# Fitting a nanobody to a Fic/DOC protein

A tyrosine sits on a helix of our target, a Fic/DOC family protein from Haemophilus, offering a ring to lean on and a hydroxyl for hydrogen bonding.

Target sequence: MREDYQLFETQIFNKYFYPNNTLKNKLSIQDKSKLLQYEDMIVSLKMPTRPKLQSFSLQEIQLLHYHLFNEIYEWAGKIRDYQTMRGKNAIFCAPKYIYSYYNKTITKRLENLIFPIKENFIYQAAYFINEFNVIHPFLDGNGRITRLFLQDLVEKNGNSIDLTKVNKDSWYMAMAHGFDTDLSLLEREIESLII

Starting nanobody: QVQLAESGGGLVQPGGSLRLSCSASGGTSPRRFDGWYRQAPGKQRELVASIEGFPRGITNYADSVKGRFTISRDNVEKRVYLEMNNLKPEDTAVYYCNAVTLMGEYWGQGTQVTVSS

Computed backbone of the complex, before any changes:
């Protein structure tokens, strides 16, 4: 369901998916609903011991993704080396550019900020998770990494966030508008989640 | 692919003003960052001013130019401007415009600004 917006070239699709659009996996599960149930169970079991993001480096992001997904997918923690898109008209970050774009828009920007951010923290948080979203560094699981990025960023700022209150439909709408660089809906989503 | 062209450079006296313009052509990906960099003789290229995001346009400036330089952007015409006021000899450099999209980073060829009495 969350991956319905992603498009792939045929050779890439065939490498990573069964014909019915189910991800190939270490468990050889070909039923999409069953795979999602096992994925949710395993991720839930791994969540209490997940690494916390401190520098928010791409390396930390890869370790977090690996921790959550390594028992399920061979590609856990690996940055994609192929192009993919959001639907037919929007291109995620070019694979050869992912490292330099992440460095410029996330790493260098964070280095220039002093925590706690006193003004415009909600805007800054929306900016960072939006840029992570459009980078889209992994084949799948980017949504959960994005939310954990947000949680750790909010905690770094001395605040708390309740991600159990996320409304799935409004969140997807906000992220879609953020893809076109309009962060207003995403700011509203984040503000409503801050405790 | 995005192609960038700077204009507006030249020779000016200390205390004077210049307005640099950067025009863009090509490319279909949204512009996510626009910046002005400069490189003085014998020095490394440095960020002078940047503007990012849409429609808000959050700006950032090097400490050496704060209060004297202003970056602005015309999103319809795809132009980025750098208004430079109260120019000093240490502002002498080649100025480059820079744009970042999800498909790559792009640079203009540079325009010379010389501040001399």

Structures and binding effects here are all computed, with no experimental measurements. Numbering is sequential along each chain. Every candidate alters the parent sequence, the best nanobody so far, in its binding loops, CDR1 to CDR3.

## 1. Phe33Ile/Ile58Tyr

These substitutions fall in CDR1 and CDR2, whose contacts are unknown because the starting nanobody has no reliable placement. Predicted binding is essentially unchanged. The placement remains uncertain, and the parent stays.

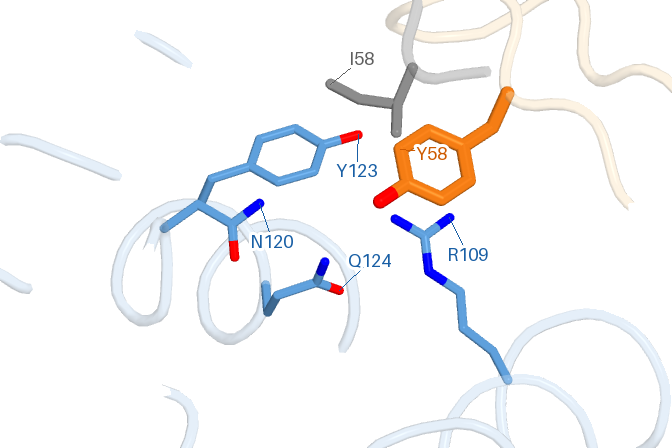
Ile58Tyr near target Arg109 and Tyr123, with the old side chain gray, the new orange and target residues blue. Only one of the repeated predictions is pictured each time, with dashes for its possible hydrogen bonds; the description keeps to bonds found in a majority of the models.

## 2. Arg32Gly/Glu105Asp

CDR1 loses a charge and a CDR3 acid shortens, neither with known partners. The predicted effect is negative. No dependable complex emerges to explain it.

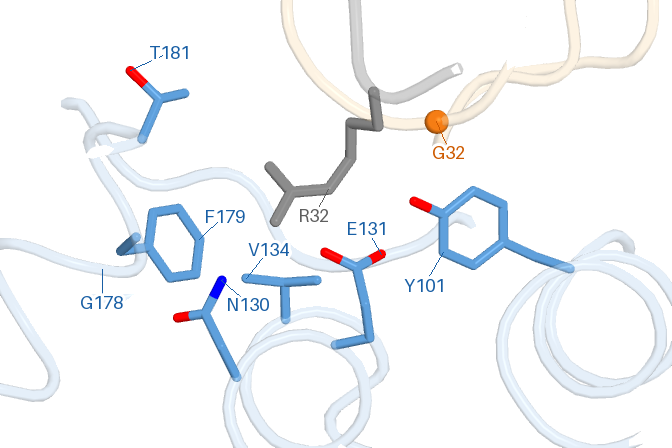
Arg32Gly with target Val134 and Phe179.

## 3. Phe33Tyr/Val100Asp

Two hydrophobic residues, in CDR1 and CDR3, become more polar, again from unknown contacts. This is predicted to weaken binding, though the docking is too uncertain to say why.

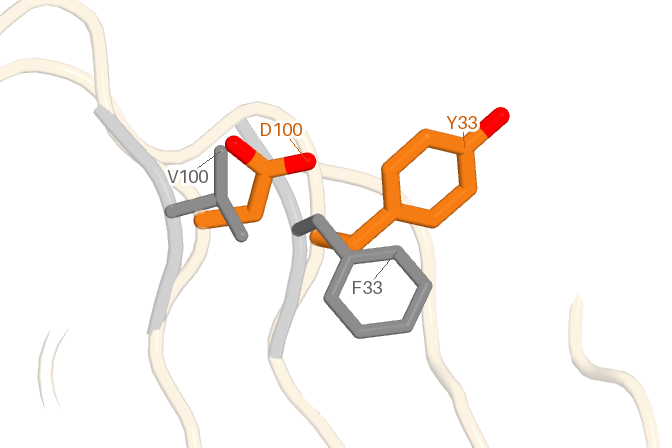
Phe33Tyr/Val100Asp, with the old binder overlaid on the new pose and no target residue close enough to draw.

## 4. Phe54Tyr/Met103Gln

CDR2 gains a hydroxyl and CDR3 an amide, at positions without established contacts. The pair is predicted to strengthen binding greatly and becomes the parent.

A credible complex appears. Tyr54 rests against target Tyr127, Thr181 and Leu183 and hydrogen-bonds to Asn130 and Glu131, while Gln103 hydrogen-bonds to the target's Phe92 backbone. The added polar groups plausibly anchor both loops, though their contributions cannot be separated.

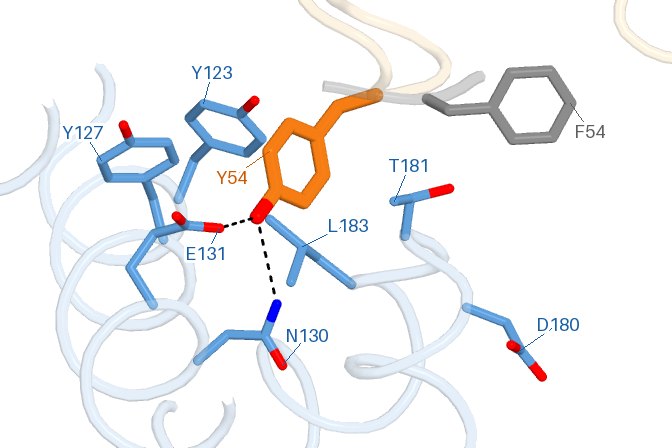
Phe54Tyr among target Tyr127, Asn130, Glu131 and Leu183.

## 5. Ser29Phe/Pro30Ile/Pro55Gly

In CDR1, Ser29 grazes target Ile91 and Pro30 skims residues 179 to 181; CDR2's Pro55 brushes target Thr181. The predicted effect is positive, and all three carry forward.

The new residues make little contact. Elsewhere, binder Phe33 moves from target Lys104 to Tyr127, binder Glu52 settles against target Tyr123, and binder Glu105 pairs with target Lys104. Removing prolines may let the loops reseat.

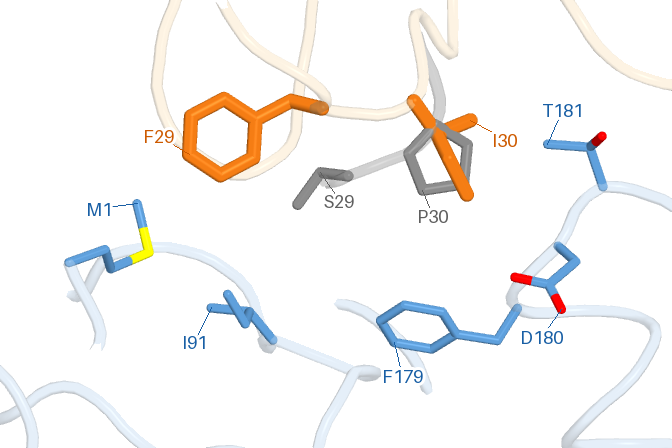
Ser29Phe/Pro30Ile near target Ile91, Phe179 and Thr181.

## 6. Phe29Leu/Glu52Pro/Gly53Phe

Phe29 has no lasting partner, and Gly53 grazes target Thr181. CDR2's Glu52 forms a salt bridge with target Arg109 and hydrogen-bonds to Tyr123. Predicted binding weakens sharply.

Pro52 keeps neither interaction, Leu29 and Phe53 add nothing, and binder Leu102 leaves target Phe179. Losing the acid is a likely cause.

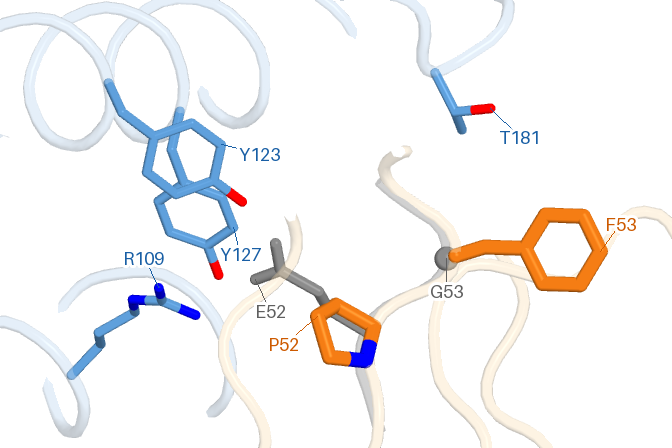
Glu52Pro/Gly53Phe beside target Arg109, Tyr123 and Thr181.

## 7. Tyr54Met/Leu102Thr/Gly104Asp

Tyr54 hydrogen-bonds to target Asn130 and Glu131. In CDR3, Leu102 nestles among target Phe92, Cys93, Tyr101, Val134 and Phe179, while Gly104 brushes Tyr97. The combination is predicted to weaken binding.

Met54 preserves the packing without the hydrogen bonds, Thr102 misses both phenylalanines, and Asp104 remains peripheral. These losses apparently outweigh new contacts with target Thr181 and Tyr123.

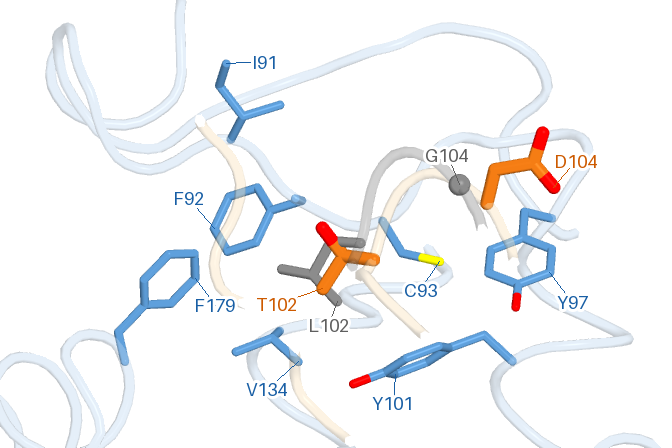
Leu102Thr/Gly104Asp with target Phe92, Tyr97, Tyr101 and Phe179.

## 8. Gly55Arg/Ile58Thr

In CDR2, Gly55 lightly touches target Tyr123 and Thr181, and Ile58 leans on Tyr123. The predicted effect is negative.

Arg55 gains a salt bridge with target Asp182 and a backbone bond with Thr181, but Thr58 and binder Arg56 no longer pack against Tyr123. Covering that ring may matter more.

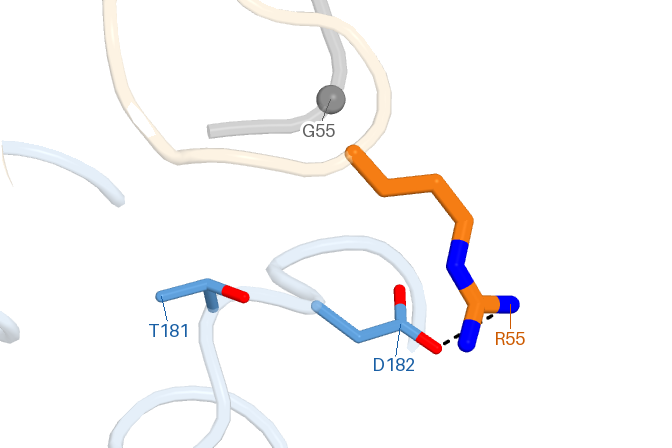
Gly55Arg beside target Thr181 and Asp182.

## 9. Arg32Val/Gly53Met

Arg32 lies against target Val134 and hydrogen-bonds to the Phe179 backbone; Gly53 skims target Thr181. Binding is predicted to weaken greatly.

Val32 loses both contacts, Met53 adds none, and binder Phe33 and Leu102 shed some packing. Arginine's reach and hydrogen-bonding tip are probably missed.

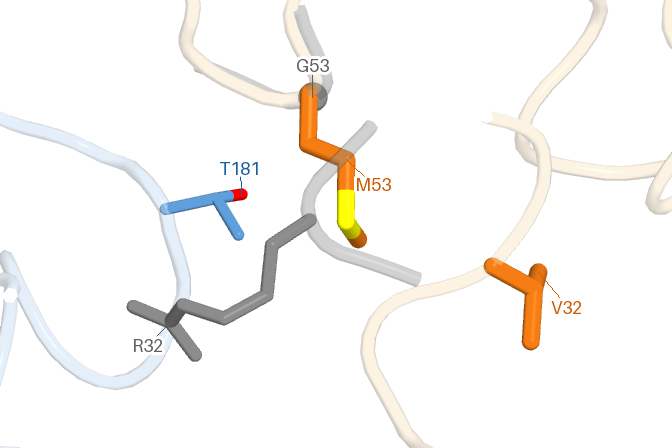
Arg32Val/Gly53Met near target Thr181, with the old binder overlaid on the new pose.

## 10. Asp34Met/Arg56Leu

CDR1's Asp34 has no stable partner, while CDR2's Arg56 rests on target Tyr123 and pairs with Glu187. The substitutions are predicted to strengthen binding, giving a new parent.

Met34 stays off the target. Leu56 forfeits the salt bridge but still covers Tyr123, which now hydrogen-bonds to the binder backbone at 55 and 56. That snugger fit may explain the gain, although binder Leu102 leaves target Phe179.

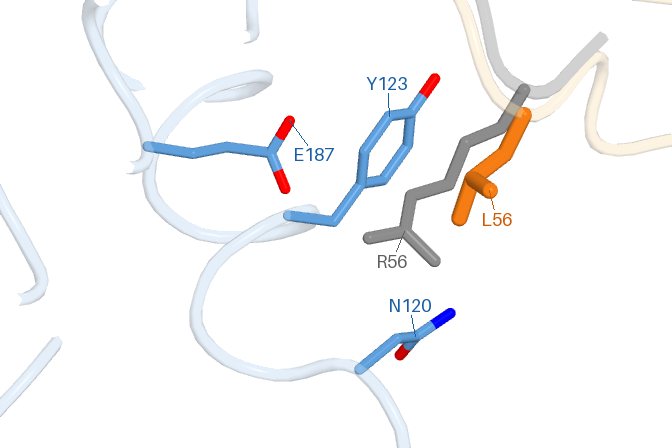
Arg56Leu with target Asn120, Tyr123 and Glu187.

## 11. Ile58Tyr/Thr101Asp

Ile58 packs against target Tyr123, and CDR3's Thr101 grazes target Tyr97 and Tyr101. The predicted effect is strongly negative.

Tyr58 keeps Tyr123 and hydrogen-bonds to target Asn120, while Asp101 makes scant contact. However, binder Glu52 loses Tyr123 and binder Phe33 leaves target Tyr127, a shift that may be costly.

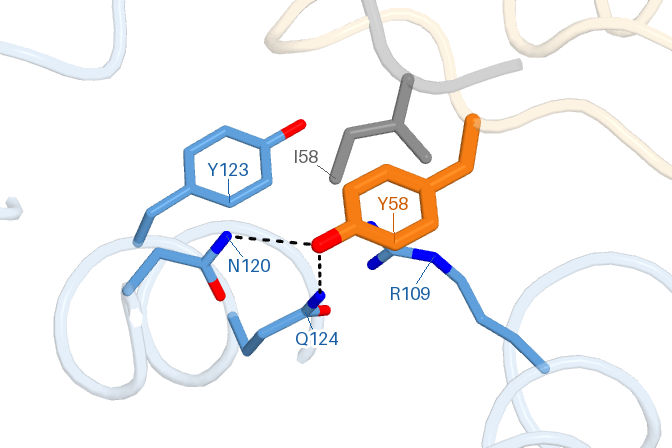
Ile58Tyr with target Asn120 and Tyr123.

## 12. Phe33Ile/Thr101Asp

Phe33 spans target Thr105 and Tyr127, while Thr101 sits at the interface's edge. Predicted binding weakens.

Ile33 reaches only Thr105, and Asp101 gains nothing. Binder Arg31 takes over Arg32's contacts and pairs with target Glu131, perhaps too little to replace the aromatic packing.

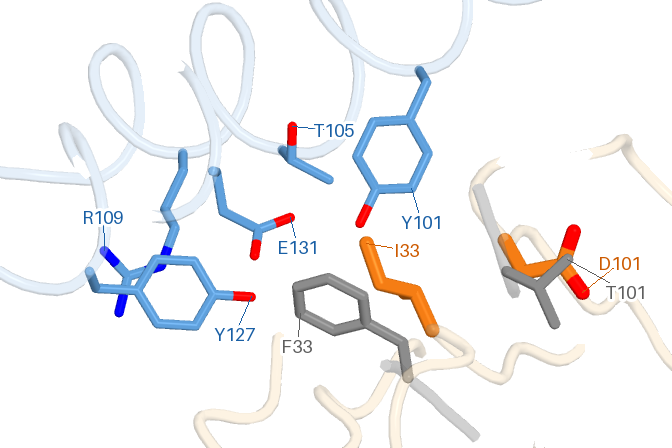
Phe33Ile/Thr101Asp with target Tyr101, Thr105 and Tyr127.

## 13. Arg32Ala/Leu56Gly/Gly104Ser

Arg32 holds target Val134 and Phe179, Leu56 covers target Tyr123, and Gly104 brushes target Tyr97. These changes are predicted to weaken binding considerably.

Ala32 disengages, Gly56 keeps only its backbone bond, and binder Phe33 loses its packing. Ser104 hydrogen-bonds to Tyr97 and binder Arg31 reaches Val134, but apparently they cannot compensate.

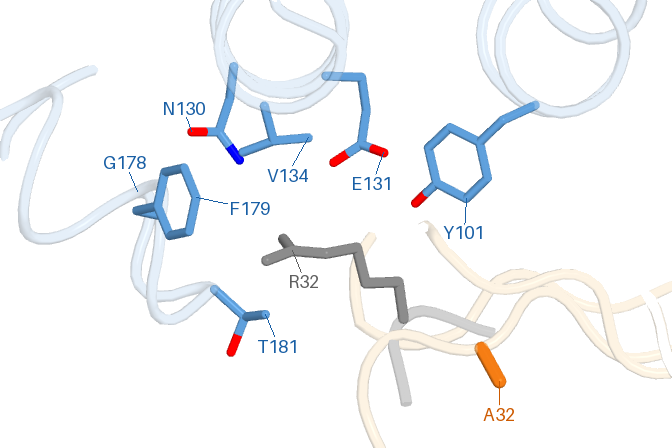
Arg32Ala with target Glu131, Val134 and Phe179.

## 14. Gly53Met/Ile58Tyr/Thr101Asp

Gly53 skims target Thr181, Ile58 rests on target Tyr123, and Thr101 grazes target Tyr97 and Tyr101. The predicted effect is neutral, so the parent stays.

Tyr58 now lies against target Arg109, Asp101 remains peripheral, and Met53 has no lasting contact. Yet Met53 is the only difference from candidate 11. It may reshape CDR2, though the contacts do not explain the recovery.

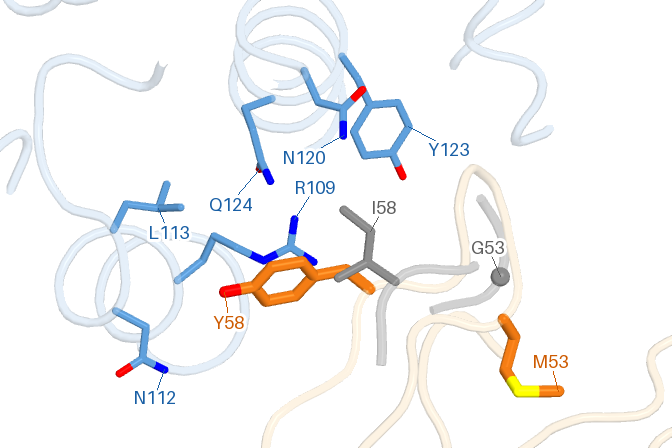
Gly53Met/Ile58Tyr with target Arg109, Asn120 and Tyr123.

## 15. Glu52Gly/Val100Ile/Gln103Leu

Glu52 links target Arg109 and Tyr123, Val100 meets target Tyr101 and Lys104, and Gln103 hydrogen-bonds to target Gln83 and the Phe92 backbone. Predicted binding drops steeply.

Ile100 keeps its packing, but Gly52 disengages and Leu103 makes only glancing contacts. Either lost polar anchor could be responsible.

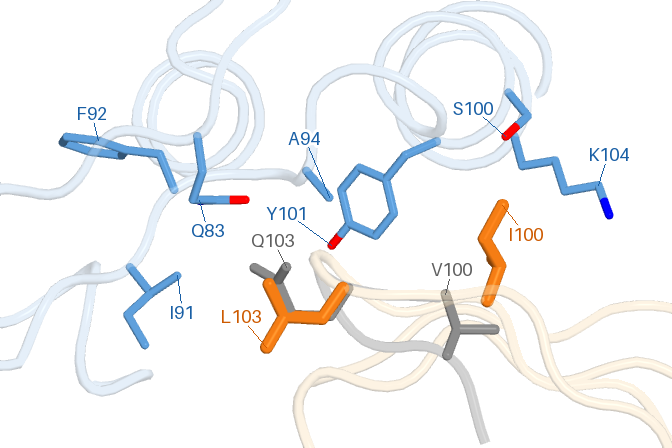
Val100Ile/Gln103Leu with target Gln83, Phe92, Tyr101 and Lys104.

## 16. Glu52Ile/Gly104Trp

Glu52 pairs with target Arg109 and bonds to Tyr123, while Gly104 just reaches target Tyr97. The predicted effect is strongly negative.

Trp104 gains nothing. Ile52 takes over binder Phe33's contacts with target Thr105 and Tyr127. As with proline and glycine, the salt bridge vanishes, suggesting that this position needs its charge.

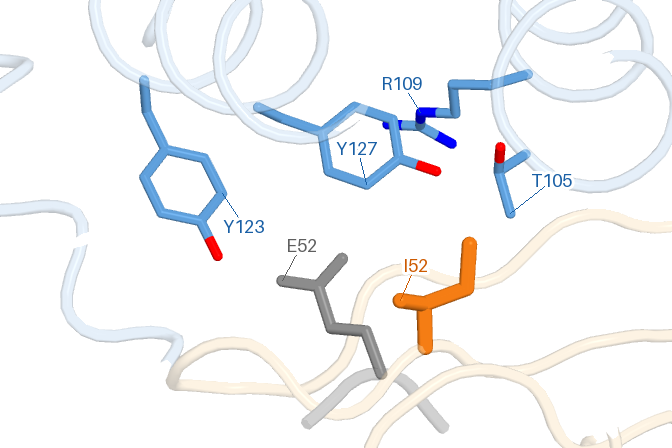
Glu52Ile among target Thr105, Arg109, Tyr123 and Tyr127.

## 17. Leu102Val/Gln103Ala

Leu102 contacts target Phe92, Cys93, Tyr101 and Val134, and Gln103 bonds to target Gln83 and Phe92. Shortening both is predicted to weaken binding greatly.

Val102 keeps its backbone bond with target Ala94 but loses Phe92 and Val134, and Ala103 forms no hydrogen bonds. Both side chains seem too short.

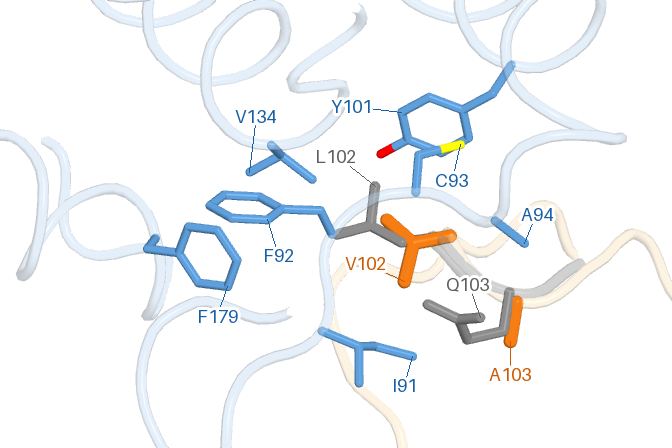
Leu102Val/Gln103Ala with target Phe92, Ala94, Tyr101 and Val134.

## What this target wants

Candidate 10 is the best overall, with a confidently modelled interface and far stronger predicted binding than the start. It carries Ser29Phe/Pro30Ile/Asp34Met/Phe54Tyr/Pro55Gly/Arg56Leu/Met103Gln.

Final nanobody: QVQLAESGGGLVQPGGSLRLSCSASGGTFIRRFMGWYRQAPGKQRELVASIEGYGLGITNYADSVKGRFTISRDNVEKRVYLEMNNLKPEDTAVYYCNAVTLQGEYWGQGTQVTVSS

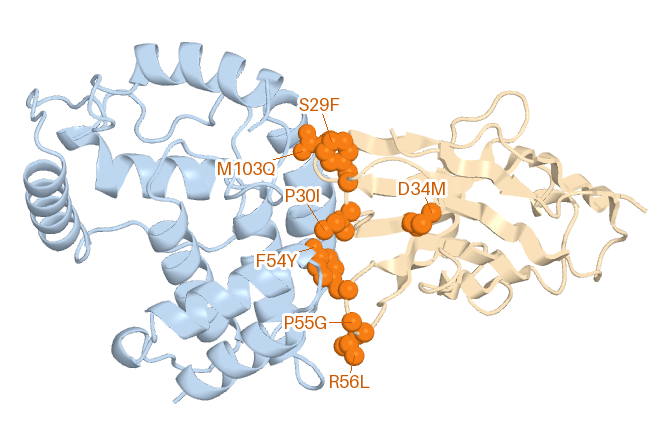
The final complex, with the target pale blue, the binder pale orange and changed side chains as orange spheres.

Because substitutions came in groups, single-position preferences are inferences. In CDR2, the predictions favor an acid at 52 facing target Arg109 and a tyrosine at 54 reaching target Asn130 and Glu131. They also favor Gly55, Leu56 and Ile58 gathered around target Tyr123, supplying backbone hydrogen bonds and hydrophobic cover.

In CDR1, they favor a long arginine at 32 for target Val134 and Phe179, and an aromatic ring at 33 for target Tyr127. In CDR3, they favor leucine at 102 to fill the hydrophobic patch and glutamine at 103 to bond with target Gln83 and Phe92. Binder Val100 and Glu105 complete the interface at target Lys104.

The predictions discourage shortening these anchors, making the polar ones hydrophobic, or trading the packing on target Tyr123 for a peripheral salt bridge.